Design review of a nanobody against ATP synthase subunit delta

The starting design is a 125-residue nanobody modelled against a helical surface of ATP synthase subunit delta from Alphaproteobacteria. All structures and outcomes here are computed predictions, and none has been measured.

Target sequence: MAQNGSEGPLLAGVAGRYALALYELAHDQGQVDDVAKNLDAFDALYRESDDLRRLVRSPAYSAAEQTAAVGALLDRAGISGLAANFIKLTADNRRLFALPGMIRAYREKVRESKGIIRAEVRVAEKPSDAVIEDIKASLRDVAKSEIDLDLHIDPSLIGGIVVKMGSRMVDASLRTKLNSIRLAMREAR

Starting nanobody: QVQLVESGGGSVQAGGSLRLSCAASGYSLSRLAVGWFRQAPGKEREGVAALVSSIDMTYYADSVKGRFTVSLDNAKNTVYLQMNSLKPEDTALYYCAADRNIFKRQLPPSSYSYWGQGTQVTVSA

Predicted complex (target, then binder):
């Protein structure tokens, strides 16, 4: 499973500025979701291709080489419009290495605009679909918002569930909901 | 609508300096691509400098690189072109232009939607 670009402090400033600028333009043009879909398509290619990751991250390529290669890929993938222009501009400006972080930051802005909260959840075993929906429902109740669930299976966990909800504080109602989810998972075995 | 008004033009001897201003109303310049263009008598309008402050991008034509600096004052919604070491060939009508699509990769005049009226710069030998 390939990971997205870094969320570390070193990339937050550049990635955040580019993502905000893209979001604002996309919003003004009514293209927020279209841009998100195109960026997700590129991200999927990025996660599945060692060659594309090398193109994006390697200092050995010139800006012209990166722009030409990524442009050809975008054409072949049918990625066009504002998203394609954005990606080529990052290559022109020698910022292509930060593109994965820009895509992640753009997704976050879209989620924020819709009131959707990303929740990273780690469990020891793959839950049933019913348990997954119980987890989402519990998190919605605590967050008072729609949830984008990012589920990870970590066999090293000794029972239970680990939840991270962006920068939100864990409170007593979340702990109660986590205990209910933990018990449901054990009973479903 | 974005409205742009240039000022600061005038006459100066070679080697001198001028600072052009482009004040905007109707939209924040910090959200636009802003370009400076010039047109000498009998010549085509050409790009001089550009700024996309939101992504910290600047561009300068080779003929002015090292001598001209573009900057933005957000509080005044005004972009400046500081022109140092002026030469007689810098004599032209200077225009401020802006566009909402900040991810354009080209700087031709046709890629900009909003234009000022121009301000004259004359550099004597």
């Amino acid at each position: 499973m390939a990971q997205n670009g870094s969320e570390g402090p070193l990339l937050a400033g550049v990635a955040g500025r580019y993502a905000l600028a893209l979001y604002e333009l996309a919003h003004d043009q009514g293209q927020v979701d279209d841009v998100a879909k195109n960026l997700d398509a590129f991200d999927a290619l990025y996660r599945e291709s060692d060659d594309l990751r090398r193109l994006v991250r390697s200092p050995a390529y010139s800006a012209a080489e990166q722009t030409a290669a990524v442009g050809a890929l975008l054409d072949r993938a049918g990625i066009s419009g504002l998203a394609a222009n954005f990606i080529k501009l990052t290559a022109d400006n020698r910022r292509l290495f930060a593109l994965p972080g820009m895509i992640r930051a753009y997704r976050e802005k879209v989620r924020e605009s819709k009131g959707i909260i990303r929740a990273e959840v780690r469990v020891a075993e793959k839950p049933s679909d019913a348990v997954i929906e119980d987890i989402k429902a519990s998190l919605r109740d605590v967050a008072k918002s729609e949830i984008d669930l990012d589920l990870h299976i970590d066999p090293s966990l000794i029972g239970g569930i680990v939840v991270k909800m962006g920068s939100r504080m864990v409170d007593a109602s979340l702990r109660t909901k986590l205990n209910s989810i933990r018990l449901a998972m054990r009973e479903a075995r | 609508q974005v409205q742009l008004v240039e000022s600061g033009g005038g006459s100066v001897q070679a080697g001198g300096s001028l600072r052009l201003s482009c004040a905007a109303s109707g939209y924040s310049l910090s959200r636009l691509a802003v370009g400076w263009f010039r047109q000498a008598p009998g010549k085509e309008r050409e790009g001089v400098a550009a700024l996309v402050s939101s992504i910290d991008m600047t561009y300068y034509a080779d003929s002015v690189k090292g001598r001209f600096t573009v900057s933005l004052d957000n509080a005044k919604n005004t972009v400046y072109l500081q022109m140092n070491s002026l030469k007689p060939e810098d004599t032209a009508l200077y225009y401020c232009a802006a566009d909402r699509n900040i991810f354009k990769r080209q700087l031709p005049p046709s890629s900009y939607s909003y234009w000022g009226q121009g301000t004259q710069v004359t550099v004597s030998a």

Residues are numbered sequentially along each chain, not by an antibody scheme. In the nanobody's CDR3, Phe103 lies against target Ala21, Leu22, Leu25, Phe86 and Leu89, while Ile102 rests on Ala21. Nearby Arg105 lies along target Lys88 and Leu89 and forms a salt bridge with Asp92. In CDR2, Ile55 meets target Tyr18, and Met57 meets Leu89 and Asn93. In CDR1, Tyr27 hydrogen-bonds to target Asp28, and Arg31 pairs with Glu24 and Asp28. This design is the first baseline. Mutations always refer to the nanobody.

In the Tyr27→Trp/Asn101→His/Phe103→Asp variant, predicted recognition of the target is much poorer. No reliable binding mode emerges, so the new contacts are unknown. Trp lacks the hydroxyl of Tyr27, His enlarges a residue that only grazed target Leu25 and Leu82, and Asp brings charge to a hydrophobic patch. The charge is a plausible culprit, but the three effects cannot be separated.

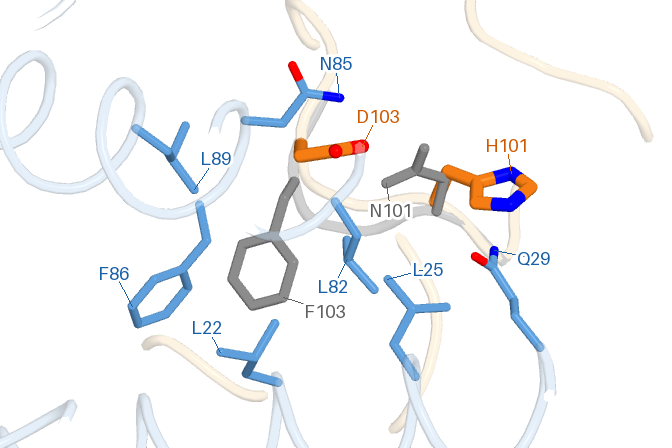
Phe103→Asp and Asn101→His overlaid on the earlier pose near target Leu25, Leu82 and Phe86, with old side chains gray, new ones orange and target residues blue. Each close-up shows one of several predicted models, with close polar atoms joined by dashes; the description keeps to bonds found in a majority of the models.

When Ile102→Lys/Phe103→Tyr/Arg105→Ala is introduced, the predicted complex is far weaker, with no dependable placement. Lys and Tyr add polar groups where the baseline has nonpolar contacts, and Ala cannot pair with target Asp92. Any of these could contribute.

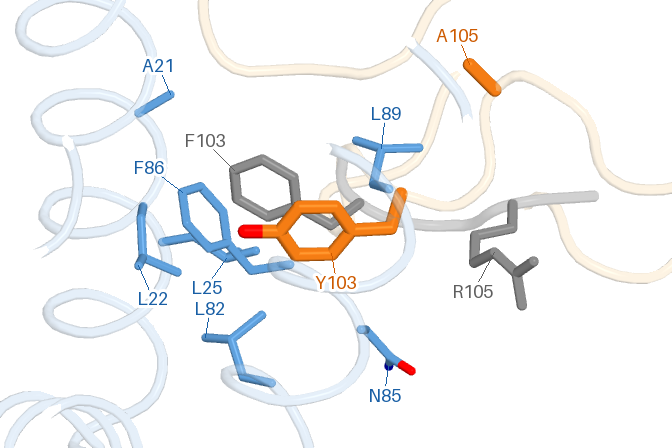
Phe103→Tyr and Arg105→Ala overlaid on the earlier pose, with target Leu22, Leu25, Phe86 and Leu89.

Ser54→Asp/Ile102→Gly/Phe103→Met leaves the modelled hold on the target much looser, and the pose is uncertain. Ser54 had only brushed target Arg17 and Ala21. Gly removes the side chain that rested on Ala21, and Met replaces a flat ring with a flexible chain, so the CDR3 contact may lose both bulk and shape.

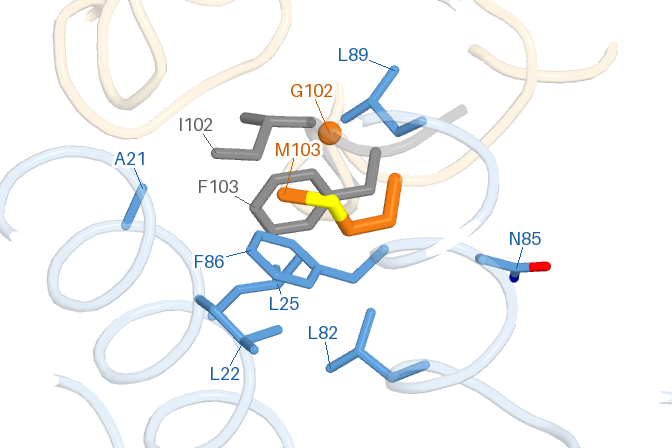
Phe103→Met and Ile102→Gly with target Ala21, Leu22, Leu25 and Phe86.

Engineered into the baseline, Ser54→Gly loosens predicted binding. The residue loses its light touch on target Ala21, although nanobody Asp56 gains a salt bridge with Arg17. These contacts do not readily explain the decline; glycine may make CDR2 too flexible.

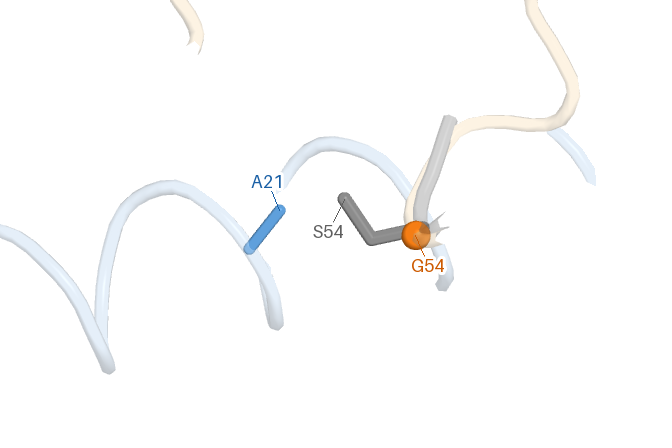
Ser54→Gly beside target Ala21.

For Phe103→Ala, the predicted change in binding is a large decrease, and no convincing pose remains. This mutation isolates the ring: a methyl group cannot span the patch from target Ala21 to Leu89. Losing Phe103 may therefore be enough to explain the earlier triple variants, without showing that their other mutations are harmless.

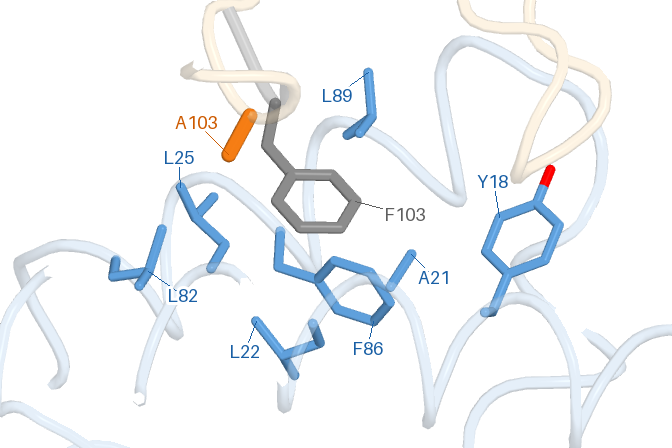
Phe103→Ala with target Leu22, Leu25, Phe86 and Leu89.

Met57→Glu gives a much better predicted binder. Met lay against target Leu89 and Asn93. Glu keeps the Asn93 contact, rests against and hydrogen-bonds to Tyr18, and forms a salt bridge with Arg95, which suggests that a carboxylate uses polar partners Met could not. Nanobody Asp56 also settles against target Arg17 and Tyr59 against Asn93, while Arg105 leaves the similarly charged Lys88. This variant becomes the baseline.

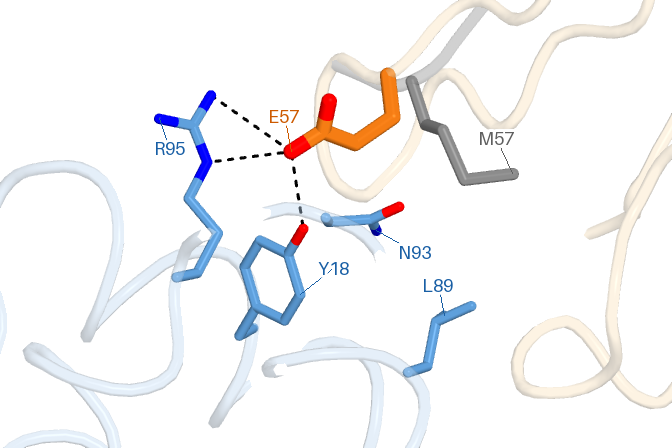
Met57→Glu among target Tyr18, Leu89, Asn93 and Arg95.

In the Arg31→Lys variant, predicted recognition is intact. Lys keeps the positive charge but not the salt bridge to target Asp28, so that pair appears to add little, perhaps because water competes for it. The baseline keeps Arg31.

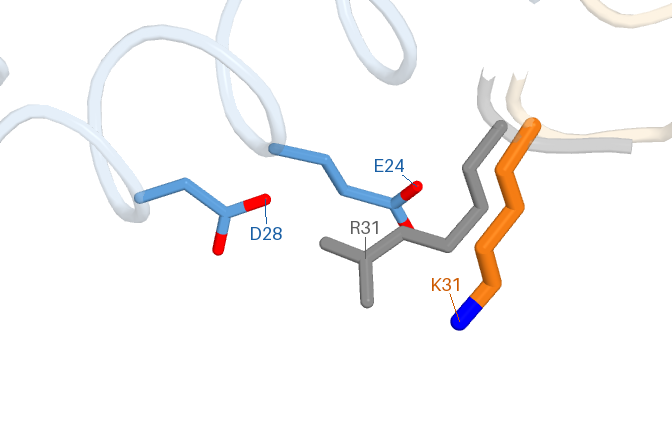
Arg31→Lys near target Glu24 and Asp28.

When Tyr27→Gly is introduced, the modelled complex is essentially no different. In this baseline Tyr27 only skims target Asp28, and Gly makes no lasting contact, so there seems little to lose. The mutation is not kept.

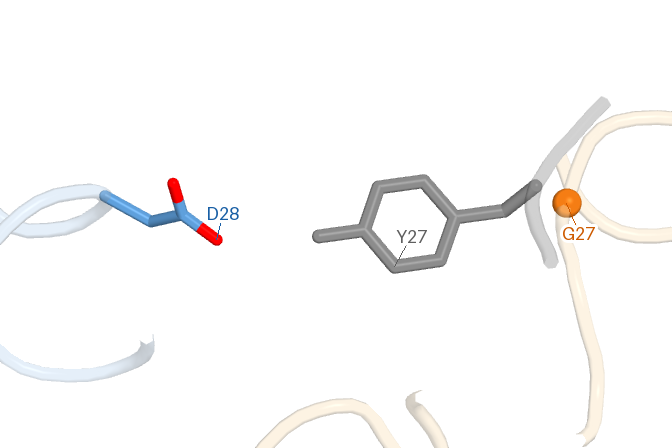
Tyr27→Gly near target Asp28.

Arg105→Ser leaves the predicted hold about as it was. The starting salt bridge with target Asp92 has already faded to a glancing contact, and Ser gives that up at no apparent cost. The baseline is unchanged.

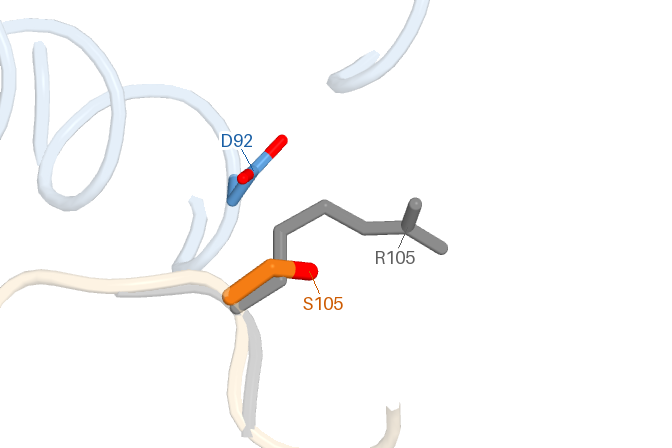
Arg105→Ser near target Asp92.

Placed in the baseline, Ile102→His greatly loosens predicted binding. Both residues sit lightly against target Ala21, Leu25 and Leu89, so the contacts do not account for the loss. A polar ring may suit these nonpolar neighbours poorly, or it may disturb the loop beside Phe103.

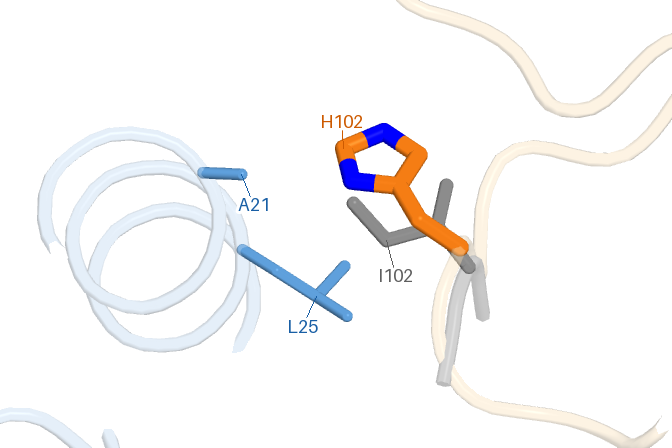
Ile102→His beside target Ala21 and Leu25.

For Arg31→Ser/Phe103→Gly, computed binding falls sharply and the nanobody has no well-defined position. Ser gives up the pairing with target Asp28, and Gly removes the ring from the hydrophobic patch. The earlier single mutations at these positions point to the missing ring as the likelier cause.

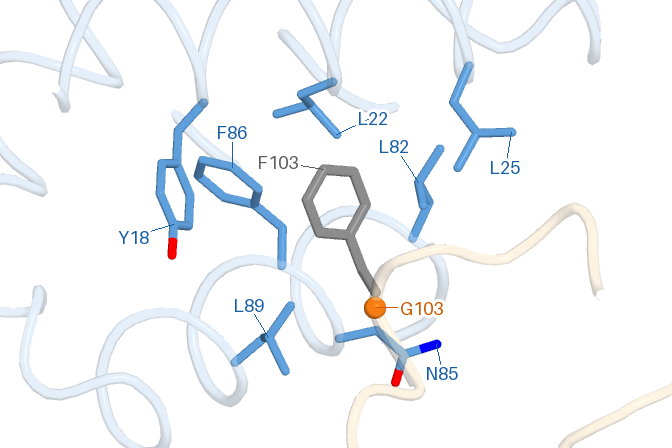
Phe103→Gly overlaid on the earlier pose, with target Leu22, Leu25, Phe86 and Leu89.

Asp56→Lys/Ile102→Leu brings no appreciable change in predicted binding and is not kept. Leu retains the light contacts of Ile, consistent with a preference for aliphatic side chains here. Lys lies against target Arg17 as Asp did, now with like charges close together. No net penalty appears, though the two mutations could offset each other.

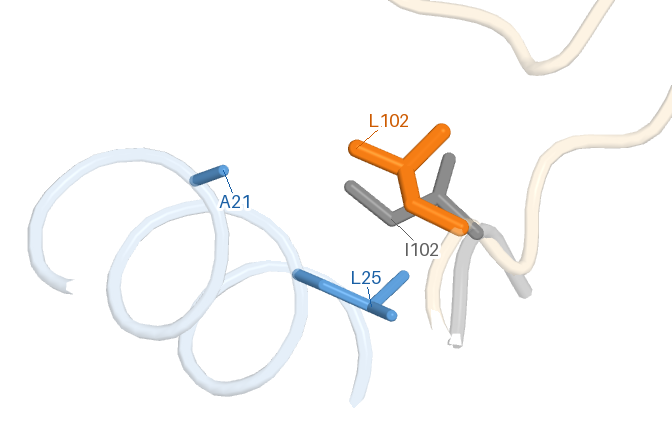
Ile102→Leu beside target Ala21 and Leu25.

In the Asp56→Glu/Lys104→Asn/Arg105→Pro variant, predicted recognition is better. Glu keeps the contact with target Arg17 and adds a salt bridge, plausibly through its longer reach. Asn104 trades a faint contact with target Leu89 for a hydrogen bond to Asn85, and Pro105 loses the marginal touch on Asp92. Nanobody Asn101 also gains a hydrogen bond to target Gln29. No mutation can be credited alone, and all three enter the baseline.

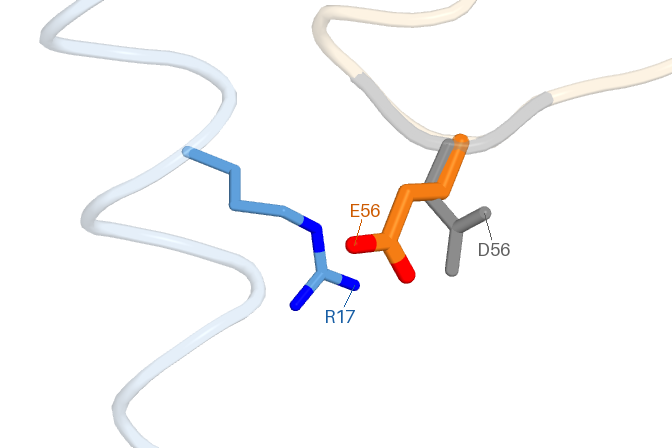
Asp56→Glu beside target Arg17.

When Glu57→Gln/Phe103→Leu is introduced, the predicted complex is weaker, and the baseline stands. Neutral Gln keeps target Asn93 but loses Tyr18 and Arg95. Leu still meets target Leu25, Asn85 and Phe86 and picks up Leu82, but loses Ala21, Leu22 and Leu89. The hydrogen bond from nanobody Asn101 to Gln29 also disappears. Both the lost charge and the smaller side chain may matter.

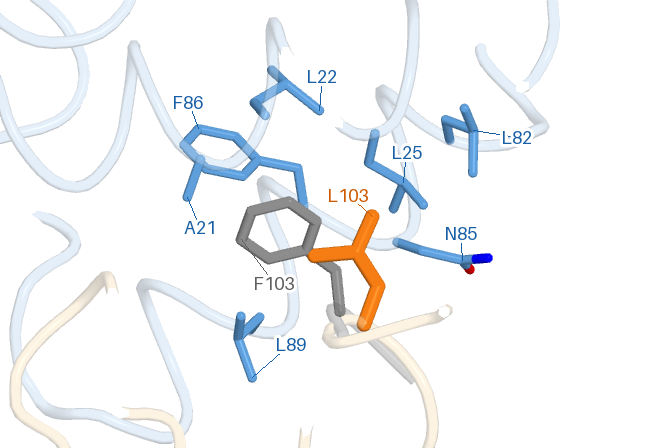
Phe103→Leu among target Ala21, Leu22, Leu25, Leu82, Phe86 and Leu89.

Leu32→Tyr/Gln106→Pro tightens the modelled hold on the target, and both mutations are kept. Position 32 has no persistent target contact before or after, and Pro106 grazes target Leu89 much as Gln did. The new contacts come from nanobody Arg100, which now lies against target Leu25 and forms a salt bridge with Asp28. The effect is probably indirect, perhaps through the shape or stiffness of CDR3.

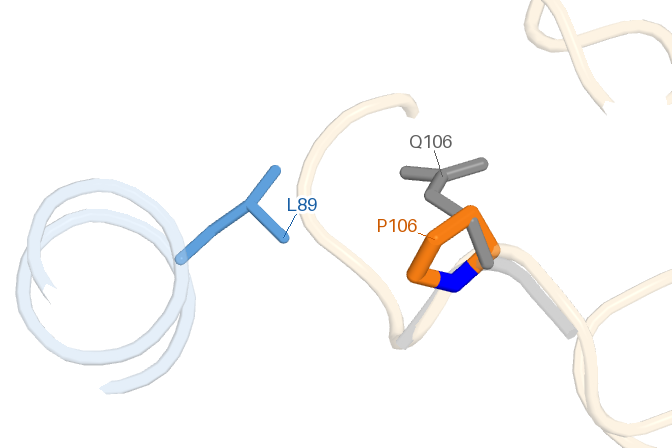
Gln106→Pro near target Leu89.

The best design is therefore Leu32→Tyr/Asp56→Glu/Met57→Glu/Lys104→Asn/Arg105→Pro/Gln106→Pro. It is predicted to bind far better than the start, with a confidently modelled interface.

Final nanobody: QVQLVESGGGSVQAGGSLRLSCAASGYSLSRYAVGWFRQAPGKEREGVAALVSSIEETYYADSVKGRFTVSLDNAKNTVYLQMNSLKPEDTALYYCAADRNIFNPPLPPSSYSYWGQGTQVTVSA

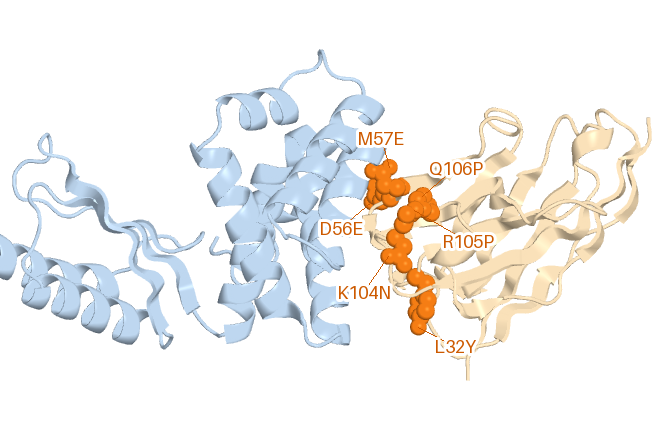
The final complex, with the target pale blue, the nanobody pale orange and the side chains that differ from the start as orange spheres.

Against this target, the predictions favor a hydrophobic anchor with well-matched polar groups around it. Nanobody Phe103 covers the patch formed by target Ala21, Leu22, Leu25, Phe86 and Leu89, and every variant replacing it fares worse, although only Ala was tested alone. Position 102 appears to suit Ile or Leu. The clearest polar preference is Glu57, which engages target Tyr18, Asn93 and Arg95.

The favored design also places Ile55 on target Tyr18, Glu56 against Arg17 and Arg100 against Asp28, with hydrogen bonds from Tyr59 to Asn93, Asn101 to Gln29 and Asn104 to Asn85. These were not tested individually, nor were the prolines at 105 and 106. Once Glu57 is present, nanobody positions 27, 31 and 105 tolerate the single substitutions tried. The predictions argue against shrinking Phe103, placing His at 102 or Gly at 54 and, less directly, removing the negative charge at 57.